Mutational analysis of a minibinder against diadenosine tetraphosphatase

The starting design is a 72-residue minibinder that rests its second and third helices on a largely helical surface of diadenosine tetraphosphatase from Alphaproteobacteria.

Target: MAPPKGTRVYAIGDIHGRLDLLGSLLDLIAEDVSCARLAESPPDRVVVVCLGDLIDRGPDSRAVVDRLVAGPPASGPLAGSQWVCLRGNHEDYLMQFLADFSMAPSWFRNGGLEALRSYLGGLPDDLVADYPALQRKLYRAMPPTHLRFLSRMPARHVEGDYVFVHAGIRPGISLEQQDSFDLMWIREPFLSHEGPFDKVVVHGHTGVTEPEIHPHRIAIDTLAYRTGRLTCLVLEGNSRRFLGT

Starting binder: MSKIKRKGEGHVVLEEFTEENIEEIVEMLKNPEKSGLTLEELFDLAQQAVERFPDFKEIFKQAILKRIEKEN

Predicted structure:
């Protein structure tokens, strides 16, 4: 099982508004790329894949999105890399709320108020239950670049023998037949499935205390917003290793 | 527009949801300044359409994106 020849992939688990951890992890990734150049075996192509759930829960949702909108730096080891940010169920919640404020109870139970606070610069107690007003305030506060980014997040990404998704896939149907809702939300029957898939599935969404490597899936959501441990899976050739904060 | 009644405090009521009325709502969302409605009234109307026609949620989202792009 390998990514394409000459490609190194860095897959990042659920960030949930932890700009501090994202910054630290990107520094570790840049250092890792630098080490490959010194060893005279650099990859032809570097891909950074964020598995989604960039927002909610943690304090810095707006800033995390802002950093990822800016993309690869213009100089340094990550210059020229390709960044792919997959849609998580939390990004889907925010986008749905912009068009339907009845989503508020579900989104807010899942940490959406923290994302709102990050965009609005605070949130008065008397507004927390005024969903129509919050919807209009978020509409006014969202930078056009952020709306464009969030609306264009792919549901999945393929690199050779690996598929990257936020949540997982439904067993028993092809990758082409997968429903985008499942790609963002599934837990069972994906998590308990024992048979192989056509590709190894790299996913977040379901939190684990340590990264898990199964024959058919790799789970890297180490609950960074609470633990301080943001996990990156590094894939190149037959190699699988982890970086972490 | 003729079927929209203002109820005050930023609330409106569309008396009938027809294909023609839905198309009018879409056009108003693309051009809010020309709609004759406040932003509060327009979003209230859009929410009513979303509740009646769940597929309208995606249309509303796309209209929001297009309006913001025009402002840049």
């Amino acid at each position: 099982m390998a990514p394409p020849k000459g490609t190194r992939v860095y897959a990042i688990g659920d960030i949930h508004g932890r700009l501090d951890l994202l910054g630290s992890l990107l520094d570790l990734i840049a250092e890792d790329v630098s080490c490959a150049r010194l060893a005279e075996s650099p990859p032809d192509r570097v891909v950074v894949v964020c598995l989604g759930d960039l927002i909610d829960r943690g304090p810095d949702s707006r800033a995390v999105v802002d950093r990822l909108v800016a993309g690869p730096p213009a100089s340094g080891p990550l210059a020229g890399s390709q960044w792919v940010c997959l849609r998580g169920n939390h990004e889907d919640y925010l986008m749905q709320f912009l068009a339907d404020f009845s989503m508020a109870p579900s989104w807010f139970r899942n940490g959406g108020l923290e994302a709102l606070r990050s965009y609005l610069g605070g949130l008065p107690d008397d507004l927390v239950a005024d969903y129509p007003a919050l919807q209009r305030k978020l509409y006014r506060a969202m930078p056009p670049t952020h709306l464009r980014f969030l609306s264009r997040m792919p549901a999945r990404h393929v690199e050779g023998d690996y598929v990257f998704v936020h949540a997982g896939i439904r067993p028993g149907i092809s990758l082409e037949q997968q429903d985008s809702f499942d790609l963002m939300w599934i837990r069972e029957p994906f998590l308990s499935h024992e048979g192989p898939f056509d590709k190894v599935v790299v996913h977040g969404h379901t939190g684990v205390t340590e990264p898990e490597i199964h024959p058919h899936r790799i789970a890297i959501d180490t609950l960074a917003y609470r633990t301080g441990r943001l996990t990156c899976l590094v894939l190149e050739g037959n190699s699988r290793r982890f970086l972490g904060t | 527009m003729s079927k929209i009644k203002r109820k005050g405090e930023g609330h409106v009521v569309l008396e009938e949801f027809t294909e023609e009325n839905i198309e009018e709502i879409v056009e108003m969302l693309k051009n809010p300044e020309k709609s004759g409605l406040t932003l509060e009234e327009l979003f209230d109307l859009a929410q009513q359409a979303v509740e009646r026609f769940p597929d309208f949620k995606e249309i509303f989202k796309q209209a929001i994106l297009k309006r913001i792009e025009k402002e840049n």

On binder helix 2, Leu39 and Phe43 lie against target Tyr139, Glu40 pairs with target Arg136, and Gln47 hydrogen-bonds to target Asp100 and the Phe101 backbone. On helix 3, Lys57 and Glu69 form salt bridges with target Asp100 and Arg148, respectively. Between them, Phe60, Ile64, Leu65 and Ile68 cover a mostly nonpolar target patch that includes Ala99, Tyr139 and Leu147.

All structures and effects on binding are computed rather than measured, with each outcome reflecting how a predictive model scores the interface. Mutations are made in the binder, and each variant is compared with the best design so far, termed the template.

1. Glu40Asp + Arg67His + Lys70Asn is superior to the starting design by the score and becomes the template. The shorter Asp40 keeps the salt bridge to target Arg136. His67 only grazes target Tyr139, to which arginine donated a hydrogen bond, and position 70 has no stable contact in either form. These contacts do not explain the gain.

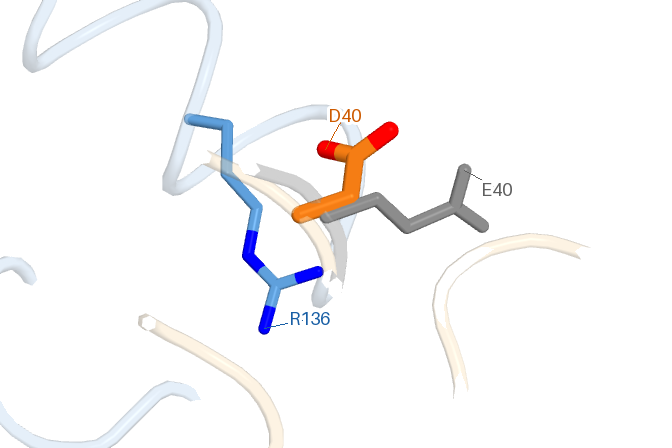
Glu40Asp beside target Arg136, with the old side chain in gray, the new one in orange and the target in blue. Here and below, any dashes link polar atoms that lie close in one sampled model; the text goes by what most predictions agree on, which may be fewer bonds.

2. Leu39Val + Glu69Lys + Asn72Gln is far inferior by the score. In the template, Leu39 lies against target Tyr139 and Arg140, Glu69 now pairs with target Arg152, and Asn72 skims target Pro144 and Arg148. The variant cannot be placed reliably on the target, so its contacts are unknown and no single mutation can be blamed.

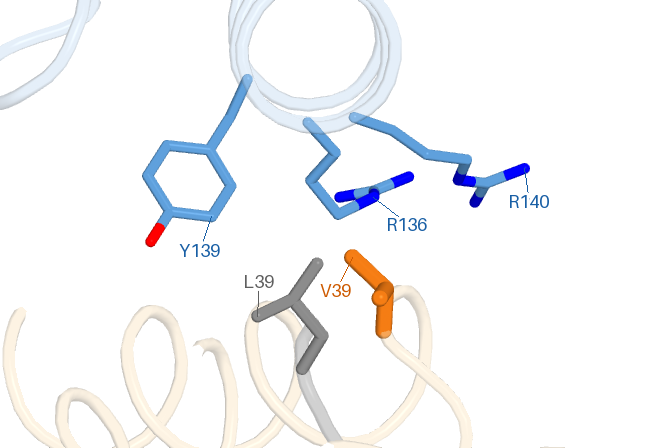
Leu39Val with target Arg136, Tyr139 and Arg140.

3. By the score, Asp44Glu + Phe60Leu + Leu65Glu is markedly inferior, and no dependable binding mode emerges. Asp44 hardly reaches target Arg136 in the template, whereas Phe60 covers target Ala99 and Leu65 meets target Leu147 and Ser151. A carboxylate in place of Leu65 is plausibly costly to bury, although that mutation is not tested alone.

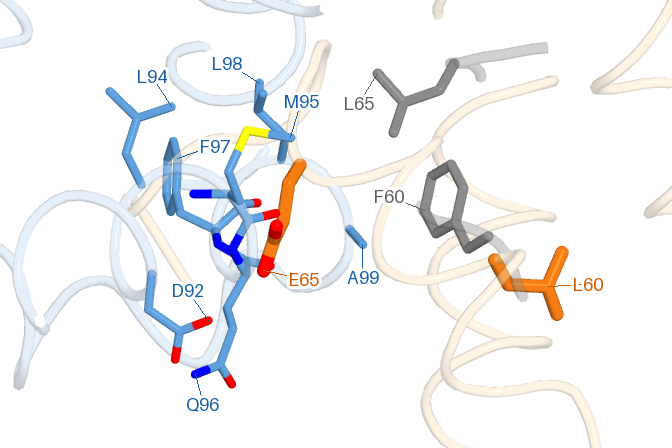
Leu65Glu and Phe60Leu, overlaid on the template pose near target Met95, Leu98 and Ala99.

4. Leu39Arg + Asp40Met + Gln47Lys scores about level with the template, which is retained. The binder shifts, with Arg39 still against target Tyr139 and Met40 trading a salt bridge for packing along target Arg136, Tyr139 and Arg140. Lys47 leaves target Asp100 and Phe101 for Gln135 and the Pro132 backbone. Binder loop residues 9 to 11 engage target Arg136, while binder Phe43, Val50 and Lys57 give up interactions, so gains and losses appear to cancel.

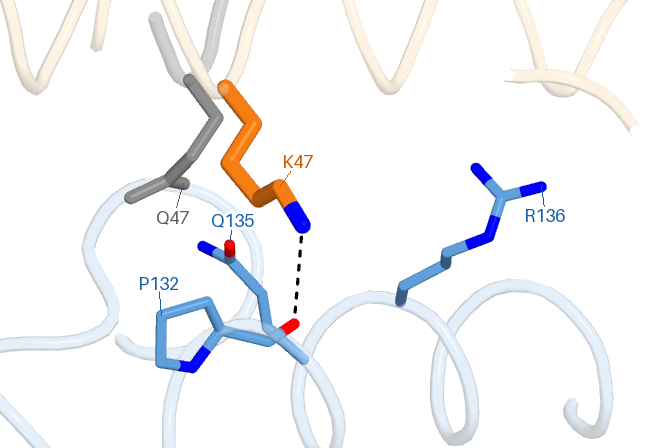
Gln47Lys near target Pro132, Gln135 and Arg136, with the template overlaid on the variant pose.

5. Leu39Gln + Phe43Tyr + Gln47Glu + Ile68Met proves far inferior by the score. Its placement is uncertain, leaving only the template as a guide. There, Phe43 sits against target Gln135, Arg136 and Tyr139, and Ile68 against target Pro144 and Leu147. Both packing sites change, position 39 becomes polar, and Glu47 may be repelled by target Asp100, to which glutamine donated a hydrogen bond.

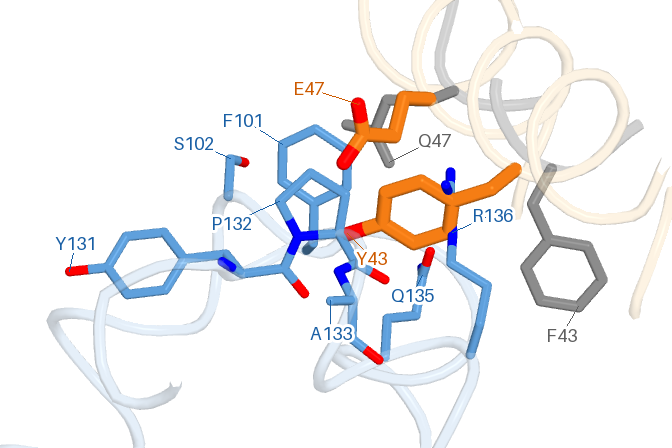
Phe43Tyr and Gln47Glu, overlaid on the template pose near target Phe101, Gln135 and Arg136.

6. With Leu39Phe + Lys57Asp + Phe60Tyr, the design is greatly inferior by the score and lacks a well-defined pose. Template Lys57 hydrogen-bonds to target Gln96 and pairs with target Asp100, so reversing its charge probably turns attraction into repulsion. The bulkier side chains at 39 and 60 may also fit poorly against target Tyr139 and Ala99.

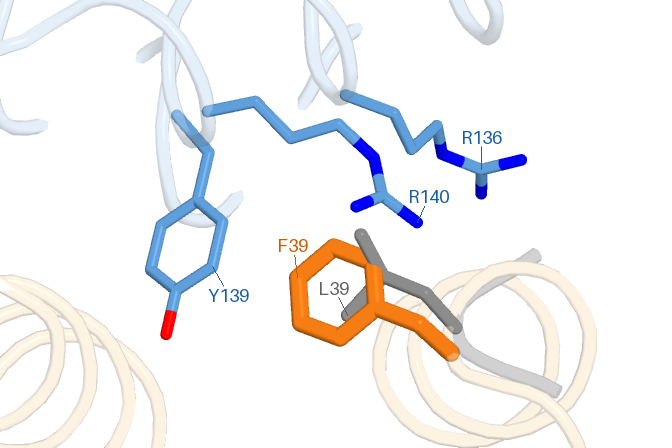
Leu39Phe, overlaid on the template pose near target Arg136, Tyr139 and Arg140.

7. Gln47Met + Leu65Ile + Asn72Arg is much inferior by the score, with no trustworthy model of the complex. Methionine cannot reproduce the hydrogen bonds from Gln47 to target Asp100 and Phe101, and β-branched isoleucine may sit less well than leucine against target Leu147. Neither effect can be separated from that of the new terminal arginine.

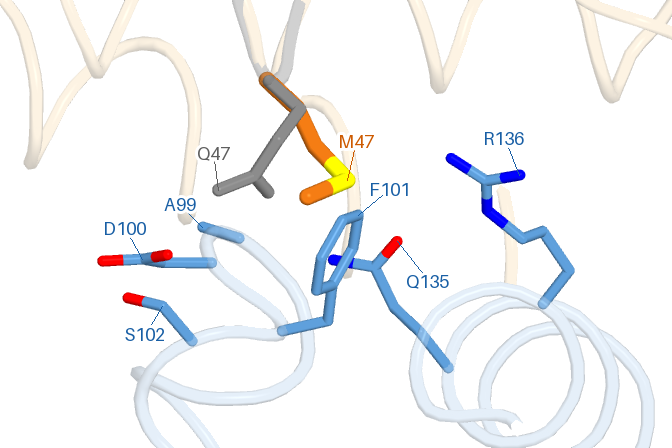
Gln47Met, overlaid on the template pose near target Asp100 and Phe101.

8. The variant Lys57His + Ile68Lys + Asn72Gln is far inferior by the score, and its position on the target is unresolved. Histidine, shorter than lysine and mostly neutral, is unlikely to preserve the salt bridge to target Asp100. Lys68 would bring a charge to the nonpolar target residues Pro144 and Leu147. Either could contribute.

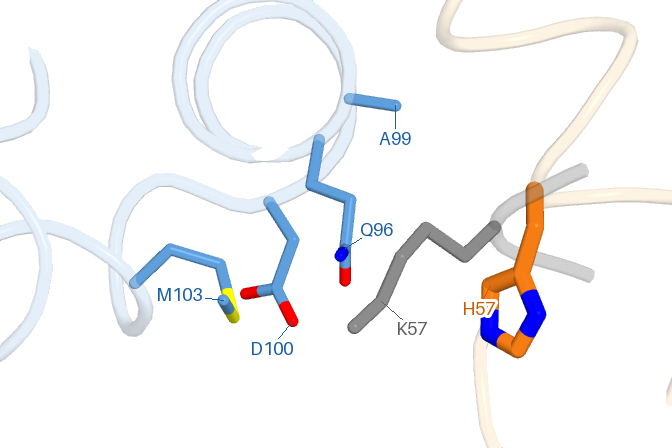
Lys57His, overlaid on the template pose near target Gln96 and Asp100.

9. Phe43Tyr + Phe60Tyr + Leu65Ile + Glu69Asn gives a sharply inferior score and no reliable pose. The mutations add hydroxyl groups to rings that lie against target Tyr139 and Ala99, reshape the contact with target Leu147, and remove the charge paired with target Arg152. Burying the hydroxyls without partners is one possible cost.

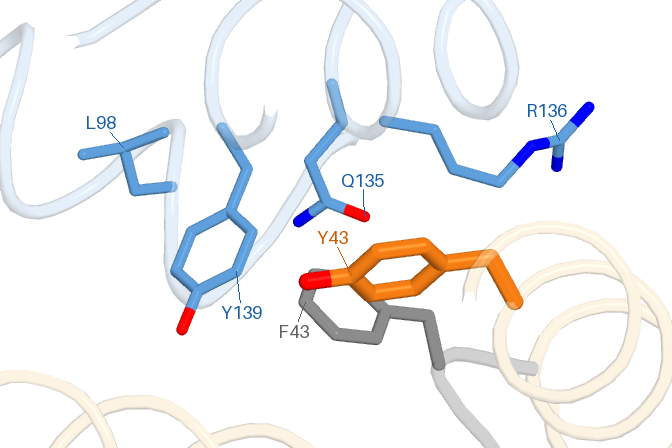
Phe43Tyr with target Leu98, Gln135, Arg136 and Tyr139.

10. By the score, Glu9Lys + Asp44Asn + Gln47Glu + Ile59Glu is far inferior, and the binder finds no clear placement. Glu47 would again put an acid beside target Asp100. Glu9 and Ile59 have no persistent target contact in the template and Asp44 only a marginal one, but charging position 59 might disturb the binder's own fold.

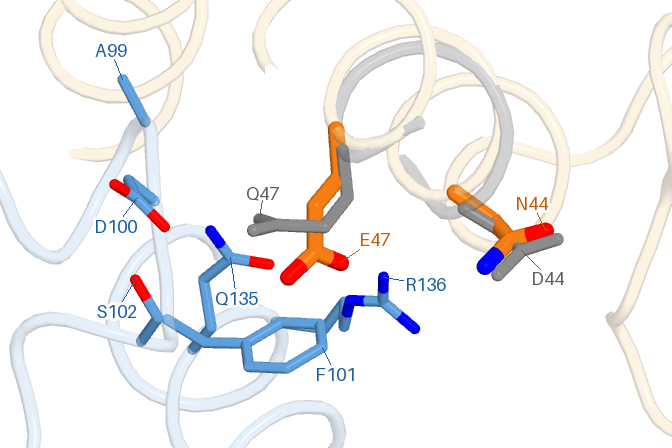
Gln47Glu and Asp44Asn, overlaid on the template pose near target Asp100, Phe101 and Arg136.

11. Leu39Asp alone is inferior by the score. Asp39 still touches target Tyr139 but no longer lies against Arg140. The binder shifts, losing the Gln47 hydrogen bonds, while Lys57 and Lys61 gain bonds to target Ser102 and Gln96. A short, charged side chain apparently substitutes poorly for a hydrocarbon surface here, even with a target arginine nearby.

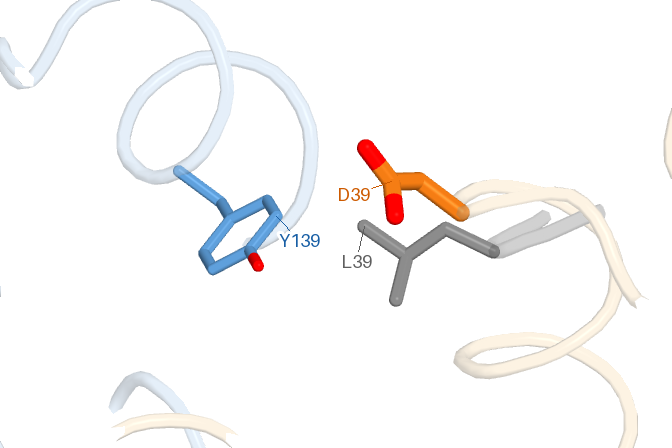
Leu39Asp beside target Tyr139, with the template overlaid on the variant pose.

12. Ser2Lys + Leu39Val + Glu69Lys + Glu71Leu is superior by the score, and all four mutations enter the template. Val39 preserves the packing against target Tyr139 and Arg140, and Lys2 makes no lasting contact. Leu71 reaches target Leu147 and Arg148, where glutamate had no stable partner. Lys69 exchanges the salt bridge to target Arg152 for packing against Ser151 and Arg152, and its backbone hydrogen-bonds to the latter. As the pose shifts, binder Lys61 engages target Gln96 and Asp100, and Gln47 loses its hydrogen bonds, which are thus dispensable in this arrangement. Because Leu39Val and Glu69Lys also occur in variant 2, the added nonpolar contact of Leu71 is a plausible source of the gain, though it is not isolated.

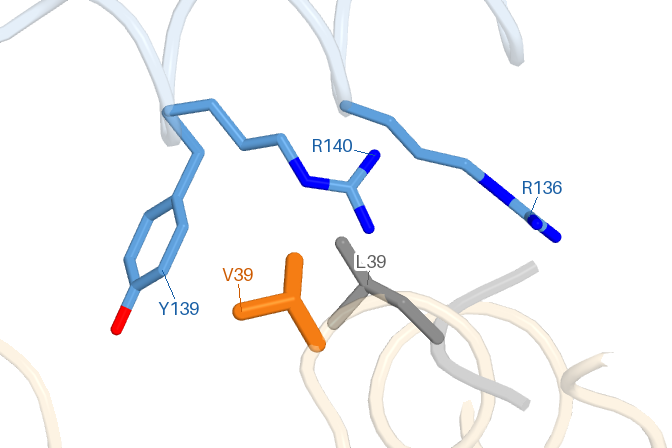
Leu39Val alongside target Arg136, Tyr139 and Arg140.

13. The single mutation Ala46Leu is superior by the score and is carried forward. Alanine makes no consistent contact with the target, whereas leucine extends from helix 2 to target Ala99. The gain belongs to this mutation and probably comes from filling space over a small nonpolar residue.

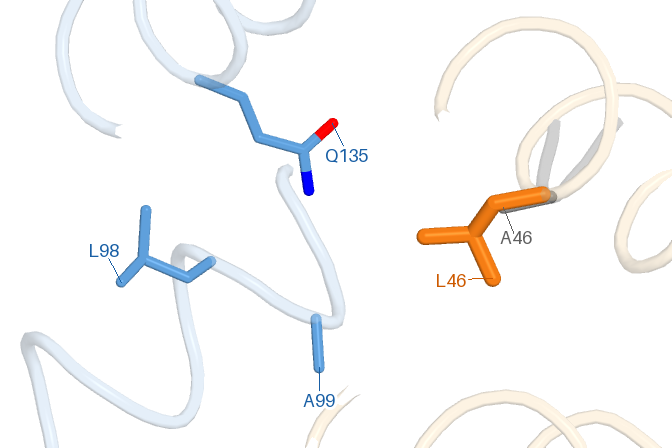
Ala46Leu with target Leu98, Ala99 and Gln135.

14. Lys34Asp + Val39Ser + Leu71Glu is greatly inferior by the score and cannot be positioned with confidence. Lys34 has no stable target contact in the template, but Val39 lies against target Tyr139 and Arg140, and Leu71 against target Leu147. Making both polar likely removes hydrophobic packing from two parts of the interface at once.

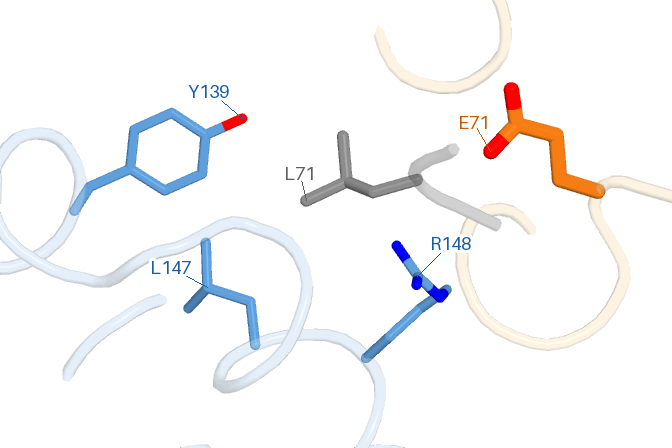
Leu71Glu, overlaid on the template pose near target Tyr139, Leu147 and Arg148.

15. For Asp40Ile + Phe43Leu + Lys61Leu, the score is far inferior and the binding mode undetermined. In the template, Asp40 pairs with target Arg136 and Arg140, and Lys61 with target Asp100. The aliphatic replacements cannot form these salt bridges, and Leu43 offers less surface than phenylalanine to target Gln135, Arg136 and Tyr139. Variant 4 tolerates Met40 in another context, so losing that acid need not be the cause.

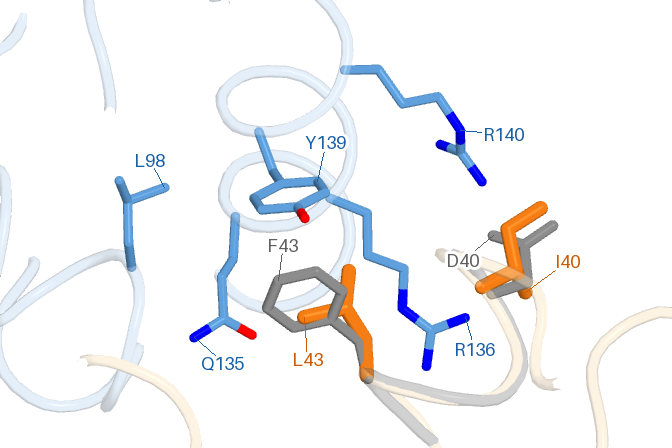
Phe43Leu and Asp40Ile, overlaid on the template pose near target Arg136, Tyr139 and Arg140.

16. His11Lys + Arg52Lys + Asn72Gln is superior by the score and becomes the template. Positions 11 and 52 have no steady hold on the target before or after, and Gln72 keeps the backbone hydrogen bond that Asn72 made to target Arg148. The contacts leave this improvement unexplained.

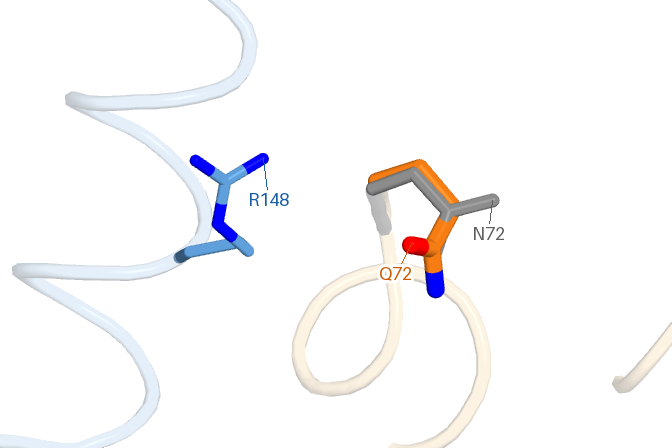
Asn72Gln beside target Arg148.

Variant 16 is the best design overall. It combines the mutations of variants 1, 12, 13 and 16, is far superior to the starting design by the score, and has a confidently predicted interface.

Final binder: MKKIKRKGEGKVVLEEFTEENIEEIVEMLKNPEKSGLTVDELFDLLQQAVEKFPDFKEIFKQAILKHIKNLQ

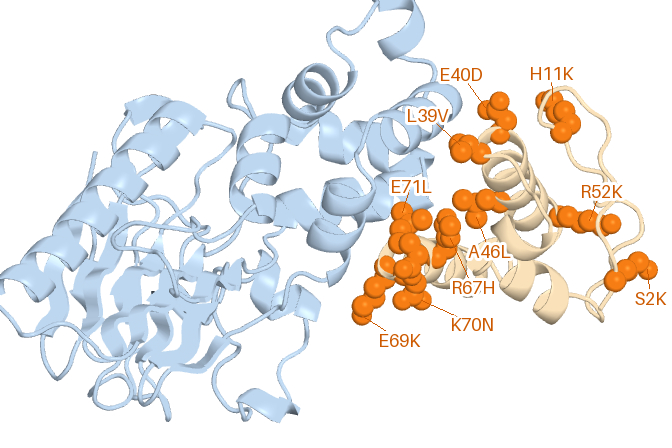
The final complex, with the target in pale blue, the binder in pale orange and side chains that differ from the start as orange spheres.

The predictions favor a binder that spreads nonpolar side chains across this site. On helix 2, Val39 and Phe43 cover target Tyr139 and its neighboring arginines, and Leu46, the only improvement traced to a single mutation, reaches target Ala99. On helix 3 and just beyond it, Ile64, Leu65, Ile68 and Leu71 together cover target Met95, Leu98, Ala99, Tyr139 and Leu147.

Around this core, the favored design places an acid at binder position 40 against target Arg136 and Arg140, and lysines at 57 and 61 against target Asp100. Binder Gln47 rests on target Phe101, His67 hydrogen-bonds to target Tyr139 in the final pose, and the backbone at 69, 71 and 72 accepts hydrogen bonds from target Arg152 and Arg148.

The predictions disfavor aspartate at binder position 39. With less certainty, because the mutations occur in groups, they also disfavor charges at 65, 68 or 71, glutamate at 47, replacement of the lysines facing target Asp100, and tyrosine or leucine in place of binder Phe43 or Phe60. Context matters, however: Leu39Val, Glu69Lys and Asn72Gln together score very poorly on an earlier template, yet all three belong to the design with the best predicted interface.